Mutating a nanobody against the toxin RelE

A tyrosine on a helix of RelE, flanked by acidic side chains, marked the site studied here. RelE is the toxin of a bacterial toxin-antitoxin pair, also called an addiction module, and the binder was a nanobody. Everything said here about structure and binding came from computational predictions, not from measurements.

Target sequence: MSEASGYKPIVWVASTKRDLKEMPEDIQDEVGYALEQVQRGETPDSAEPLHGKLSGVFEIKADDEDGATYRTIYTTKIGDVIYALDAFKKKSKTGLSTPKTDLDRVEQRLKWAREHHAKQK

Starting nanobody: QVQLVESGGGLVQVGGSLRLSCVVSGSIRRKSVMGWYRQAPGKRREMVADIFGSDRTFYAGSVKGRFTISRDNAKKTSYLQMNNVKPEDTGVYYCRLFQGETYWGQGTQVTVSS

Predicted starting complex, target first:
């Protein structure tokens, strides 16, 4: 309750929390702390904004020791909560900079987050 | 399995200095975050300082420039150097370890007297 005065709650969309928990421990720790920074109203160094249809959405990048890149997608632009939209390992180092299937999934979850917030009114 | 033990609390005069220590028993993950939090009577526990395994630090605005956090990974220990203490620094100071979940020490009392 009053912890919320310094910490925004996280709403985990779909399988995002489970997906993050299945990642390597180092990734879980790095992303977990970055999300805690977001809960305090900060923008982590590892966070970058997305653009276009996903304006207002951010991604946290975390690399494991083998160089594999993991992404955690969130937004703070919907209400006074953080919606954690997606967490995934980047499948390809070559090809498209942002795979269409990942973009489509995030966009659908962003729509769900907006509807969820509208119902909380 | 993971336990945190704080030490170094006590009475300190306004403007004085105090050094807190926290020793972790058990496993520490490479990207763990060690930190110090405090709670004054009737108030919520608040972050004071955090330190990453890479030694990157973050401080609450109220202590910036006065407190310094450090860690010794070989000894599994974090330190909070408290300088130029003020009455509002009075409270119970808790060591924190974050690695997948949060672990807390039992707390050590710091009392700033005039």
């Amino acid at each position: 309750m009053s912890e919320a005065s310094g910490y925004k709650p996280i709403v985990w969309v779909a399988s995002t929390k489970r997906d993050l928990k299945e990642m390597p421990e180092d990734i879980q720790d790095e992303v977990g702390y970055a999300l805690e920074q977001v809960q305090r109203g900060e923008t982590p160094d590892s966070a970058e904004p997305l653009h276009g249809k996903l304006s207002g959405v951010f991604e946290i990048k975390a690399d494991d020791e083998d160089g594999a890149t993991y992404r955690t997608i969130y937004t703070t632009k919907i209400g006074d909560v953080i919606y954690a939209l997606d967490a995934f390992k980047k499948k390809s180092k070559t090809g498209l900079s942002t795979p269409k299937t990942d973009l489509d999934r995030v966009e659908q979850r962003l729509k769900w987050a907006r509807e969820h917030h509208a119902k909380q009114k | 399995q993971v336990q945190l033990v704080e030490s170094g609390g006590g009475l300190v005069q306004v403007g004085g200095s105090l050094r807190l220590s926290c020793v972790v028993s058990g496993s520490i993950r490479r990207k763990s975050v060690m930190g110090w939090y405090r709670q004054a009577p009737g108030k919520r526990r608040e972050m004071v300082a955090d330190i990453f395994g890479s030694d990157r630090t973050f401080y609450a605005g109220s202590v910036k420039g006065r407190f310094t956090i450090s860690r010794d990974n070989a000894k599994k220990t974090s330190y909070l150097q408290m300088n130029n203490v003020k009455p509002e620094d009075t409270g119970v100071y808790y060591c924190r370890l974050f690695q997948g979940e949060t672990y807390w020490g039992q707390g050590t009392q710091v009392t700033v007297s005039s």

Residues are numbered sequentially along each chain, not by an antibody scheme. In the starting model, the target's Y33 lay against the nanobody's V33, D50, F52 and F98, while basic nanobody residues paired with the acids around it. Each candidate added a mutation to the best design so far, called the incumbent, and was compared with it.

Candidate 1. The mutation K31->R changed a CDR1 lysine that packed on the target's D26, formed a salt bridge with E30 and hydrogen-bonded to the backbone of D63. In the model, it appeared to enhance binding to the target. Arginine kept the same partners. Elsewhere, the nanobody's R30 gained packing on target D26, its Y37 hydrogen-bonded to target E36, and its R96 came close to the like-charged target R40. Arginine's broad charged tip may have suited this acidic patch, although the unchanged local contacts left the cause uncertain. This candidate became the incumbent.

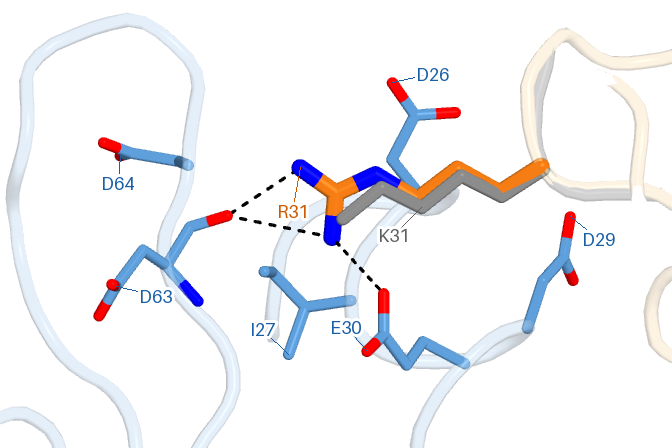
K31->R, with the old side chain in gray, the new one in orange, and target residues including D26, E30 and D63 in blue. Dashes in these pictures mark polar contacts in a single prediction; the discussion ignores those that don't recur across predictions.

Candidate 2. R96->N replaced a CDR3 arginine that formed a salt bridge with the target's E36 and lay near its R40. This variant was predicted to be a much weaker binder than the incumbent. Asparagine only grazed target Y33, and the nanobody shifted, loosening the hold of its R29 on target E25 and of its R30 on target D26. The short polar side chain probably offered little to replace the interactions it removed.

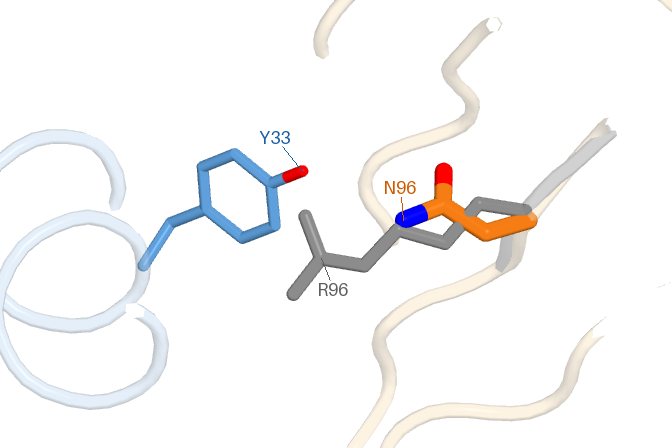
R96->N near target Y33, with the old binder overlaid on the new pose.

Candidate 3. R96->M put a long, nonpolar side chain in place of the same arginine, the partner of target E36. Regarding the target, this variant was computed to be about as good a binder as the incumbent. Methionine packed on target Y33, and the nanobody sat in a different pose. That packing may have offset the lost salt bridge, but the rearrangement made it hard to judge the side chain alone. The incumbent kept R96.

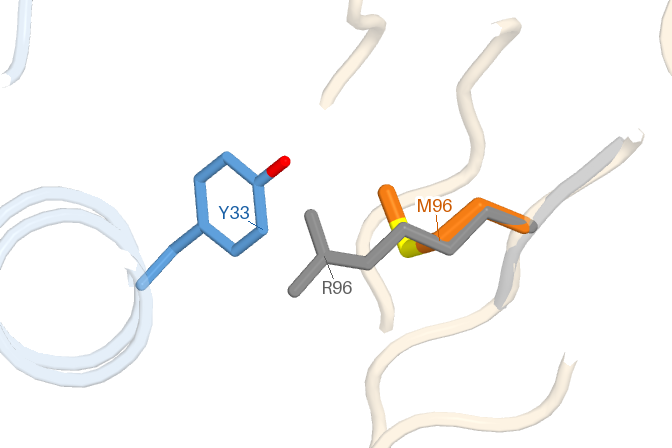
R96->M near target Y33, with the old binder superimposed on the new pose.

Candidate 4. F52->R exchanged a CDR2 phenylalanine that packed on the target's Y33. The mutation appeared to leave modeled binding essentially unaffected. Arginine also lay against the tyrosine, as its flexible stem and flat tip allow. Among other changes, the nanobody's D50 gained a salt bridge with target R40, while its F58 moved off target Y33 and onto E42. Gains and losses may have canceled, and the mutation was not kept.

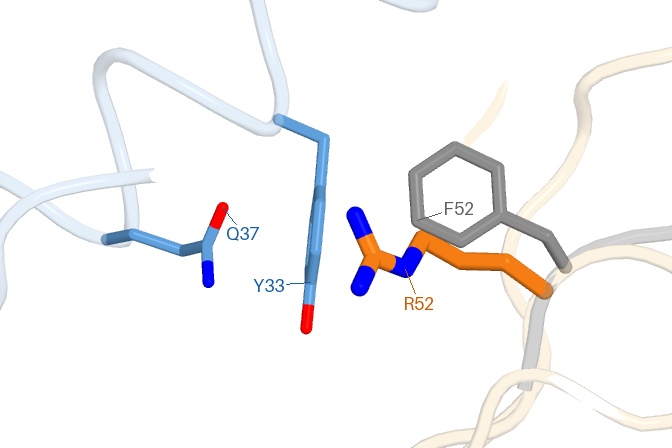
F52->R beside the target's Y33 and Q37.

Candidate 5. F52->W enlarged the ring that rested on target Y33. This variant was expected to be a far weaker binder than the incumbent. No reliable pose emerged, so its contacts could not be read. One plausible inference was that tryptophan, both bulky and rigid, could not fit beside the tyrosine.

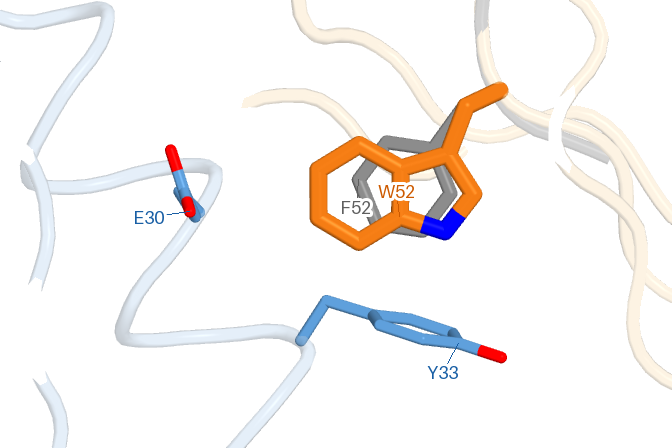
F52->W with the target's E30 and Y33.

Candidate 6. R96->K kept the positive charge at the position that paired with target E36 and lay near R40. The variant was predicted to be a much worse binder than the incumbent. Lysine retained the salt bridge and stayed close to R40, and the only loss seen was the packing of nanobody R30 on target D26. The contacts did not explain so large a drop. With methionine tolerated here and lysine not, charge alone was a poor guide.

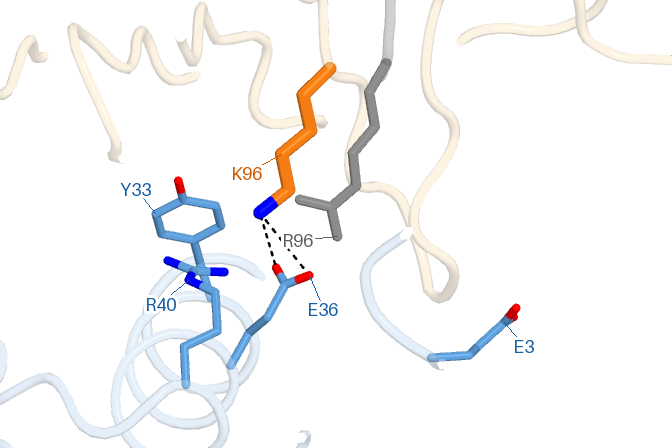
R96->K among the target's Y33, E36 and R40.

Candidate 7. F52->I replaced the phenylalanine lying on target Y33 with a smaller, branched hydrophobic residue. In the model, it appeared to enhance binding greatly. Isoleucine still packed on the tyrosine, and salt bridges formed between nanobody R31 and target D26, nanobody D50 and target R40, and nanobody R56 and target D45. The nanobody's R30 lost its packing on target D26 and E65. A compact side chain may have let the surrounding charges settle into better pairings, which would also fit the result with tryptophan. This candidate, carrying K31->R and F52->I, became the incumbent.

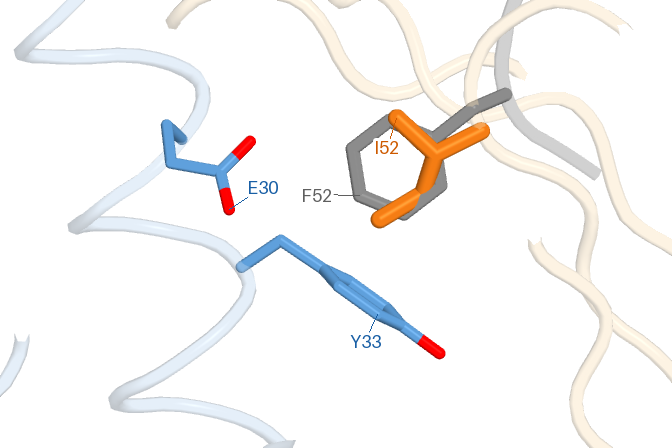
F52->I next to the target's E30 and Y33.

Candidate 8. R31->N removed an arginine that by then packed and formed salt bridges with target D26 and E30, and hydrogen-bonded to the backbone of D63. This variant was no different from the incumbent in predicted binding. Asparagine kept only a hydrogen bond to the backbone of D26, while the neighboring nanobody R30 regained packing on target E65. Those changes may have compensated in part, but the contacts did not fully explain the tolerance. R31 was retained.

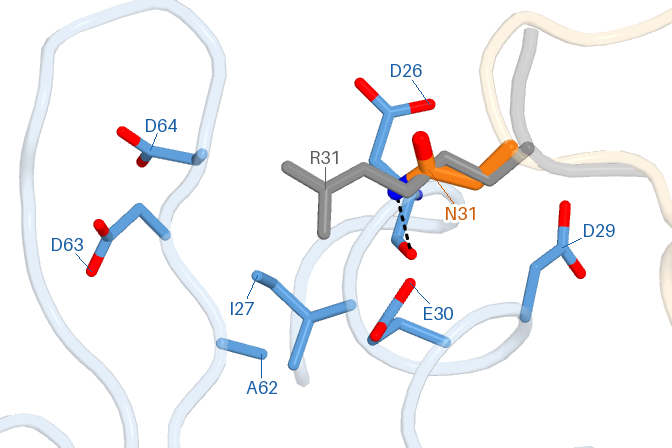
R31->N with target residues including D26, E30 and D63.

Candidate 9. R29->S shortened a CDR1 arginine that packed on the target's E25 and formed salt bridges with E25 and D29. Regarding the target, the variant was computed to be a worse binder than the incumbent. Serine made only glancing contact with D29, and nanobody R31 stopped packing on target E30. Serine probably lacked the reach and charge to hold this acidic end of the helix.

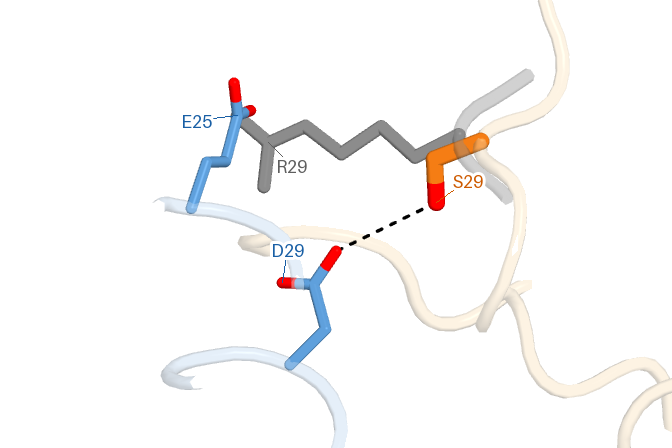
R29->S opposite the target's E25 and D29.

Candidate 10. F98->L altered a CDR3 phenylalanine that lay across the target's D29, G32 and Y33, where the glycine leaves room for a ring to approach the helix. The mutation appeared to leave modeled binding about the same. Leucine packed only on Y33, suggesting that hydrophobic contact with the tyrosine mattered more than the ring's wider coverage. The incumbent stood.

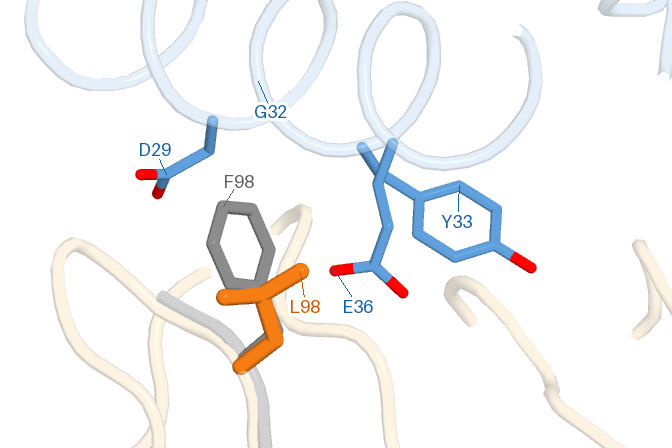
F98->L with the target's D29, G32, Y33 and E36.

Candidate 11. F98->M placed a flexible, unbranched side chain where the same ring had covered target D29, G32 and Y33. This variant was expected to bind about as well as the incumbent. Methionine packed on target Y33 and E36. Like leucine, it kept a nonpolar surface against the tyrosine, which was probably sufficient. F98 stayed in place.

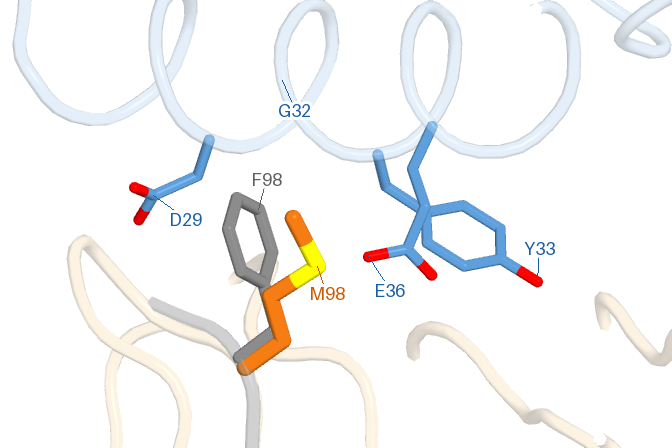
F98->M with the target's D29, G32, Y33 and E36.

Candidate 12. D50->Q changed a CDR2 aspartate that packed on and hydrogen-bonded to target Y33 and formed a salt bridge with R40. The variant was predicted to be a far worse binder than the incumbent, and its model gave no trustworthy placement on the target. Glutamine can form hydrogen bonds, but it is longer and neutral, so it may have failed to serve the tyrosine and the arginine together.

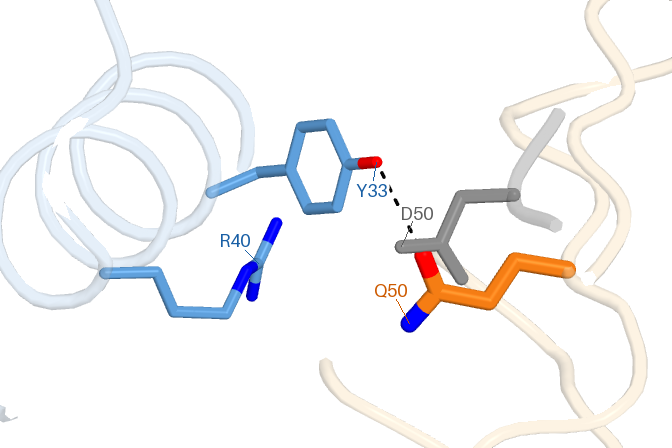
D50->Q near the target's Y33 and R40.

Candidate 13. R29->N put a neutral amide in place of the arginine paired with target E25 and D29. In the model, it appeared to impair binding. Asparagine hydrogen-bonded to those same acids, but nanobody R31 lost its packing on target E30, and nanobody W104 lost its packing on target M1. Together with serine, this suggested that short neutral side chains could not stand in for a long, charged one here, even when they reached the same partners.

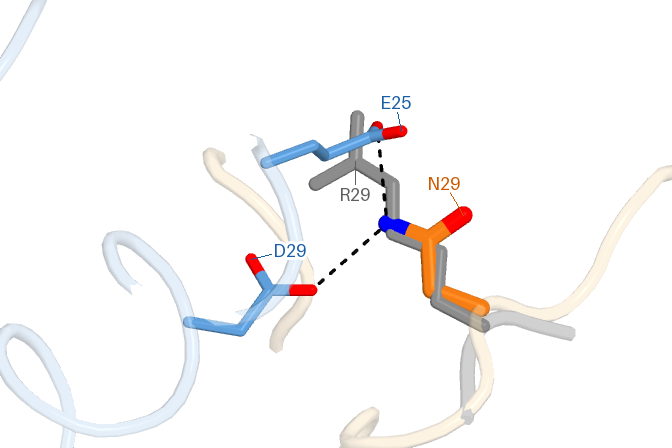
R29->N facing the target's E25 and D29.

Candidate 14. R96->N was tried again, now alongside I52, removing the arginine that paired with target E36 near R40. This variant was computed to be a much weaker binder than the incumbent. This time the nanobody found no dependable pose. The penalty had appeared with either residue at position 52, so it probably arose from the substitution itself.

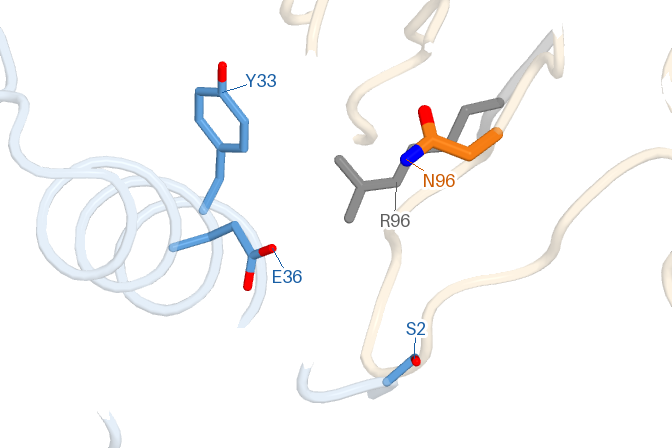
R96->N with the target's S2, Y33 and E36.

Candidate 15. D50->T gave a small, neutral side chain to the position that engaged target Y33 and R40. Regarding the target, the variant was expected to be a far worse binder than the incumbent, and it could not be placed with confidence. Since threonine fared as badly as the longer glutamine, the likely requirement was the carboxylate, which can accept the tyrosine's hydrogen bond while pairing with the arginine.

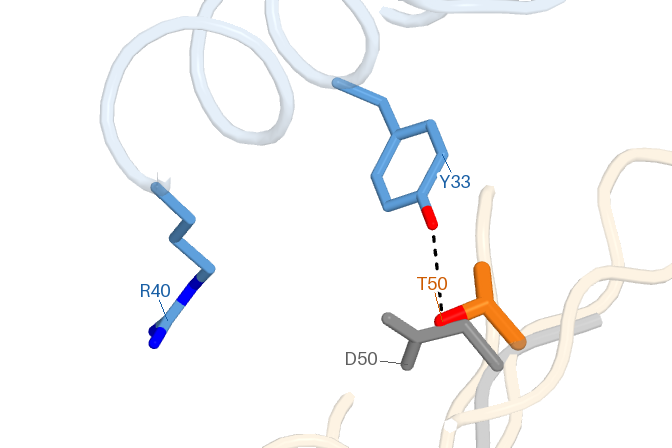
D50->T beside the target's Y33 and R40.

Candidate 16. R56->K swapped a CDR2 arginine that formed salt bridges with the target's E30 and D45. The mutation appeared to leave predicted binding essentially unaffected. Lysine made no lasting contact with the target, and nanobody F58 lost its packing on target D45, although nanobody R96 no longer sat close to target R40. The salt bridges may have contributed little, or reduced repulsion may have offset their loss. The incumbent kept R56.

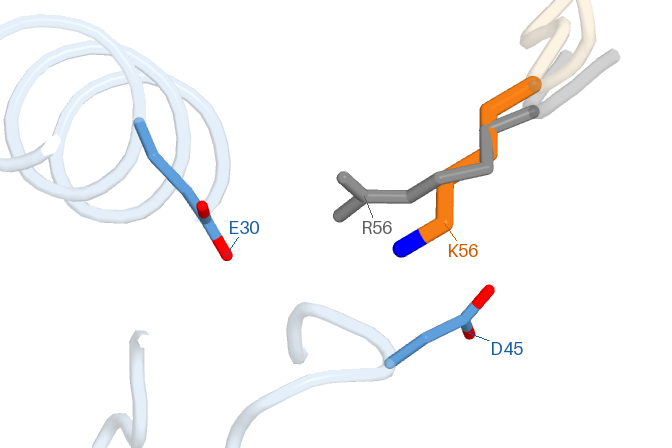
R56->K with the target's E30 and D45.

The best design overall was candidate 7, combining K31->R and F52->I. It was predicted to bind far better than the starting nanobody, and its interface was modeled with confidence.

Final nanobody: QVQLVESGGGLVQVGGSLRLSCVVSGSIRRRSVMGWYRQAPGKRREMVADIIGSDRTFYAGSVKGRFTISRDNAKKTSYLQMNNVKPEDTGVYYCRLFQGETYWGQGTQVTVSS

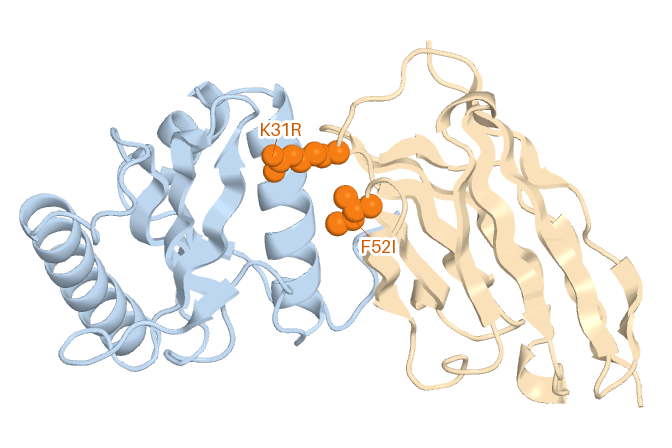
The final complex, with the target in pale blue, the nanobody in pale orange and the side chains that differ from the start as orange spheres.

The predictions favored a binder that surrounded the target's Y33 with well-fitted hydrophobic side chains and met the nearby charges with opposite ones. On the nanobody, position 52 did best with compact isoleucine, while position 98 accepted phenylalanine, leucine or methionine. Position 50 favored aspartate, engaging target Y33 and R40, and position 29 favored arginine, facing target E25 and D29. At position 96, arginine paired with target E36, and only methionine matched it, in a different pose. Arginine was preferred to lysine at position 31, though asparagine later did as well, and position 56 tolerated lysine. The nanobody's R30, V33 and F58 and several framework residues also touched the target but were never varied.

The models argued against tryptophan at nanobody position 52, neutral replacements for D50, short neutral residues at 29, and asparagine or lysine at 96. They also cautioned against judging by contacts alone, since predicted binding fell sharply with a salt bridge intact at position 96 and held steady when salt bridges vanished at 31 and 56.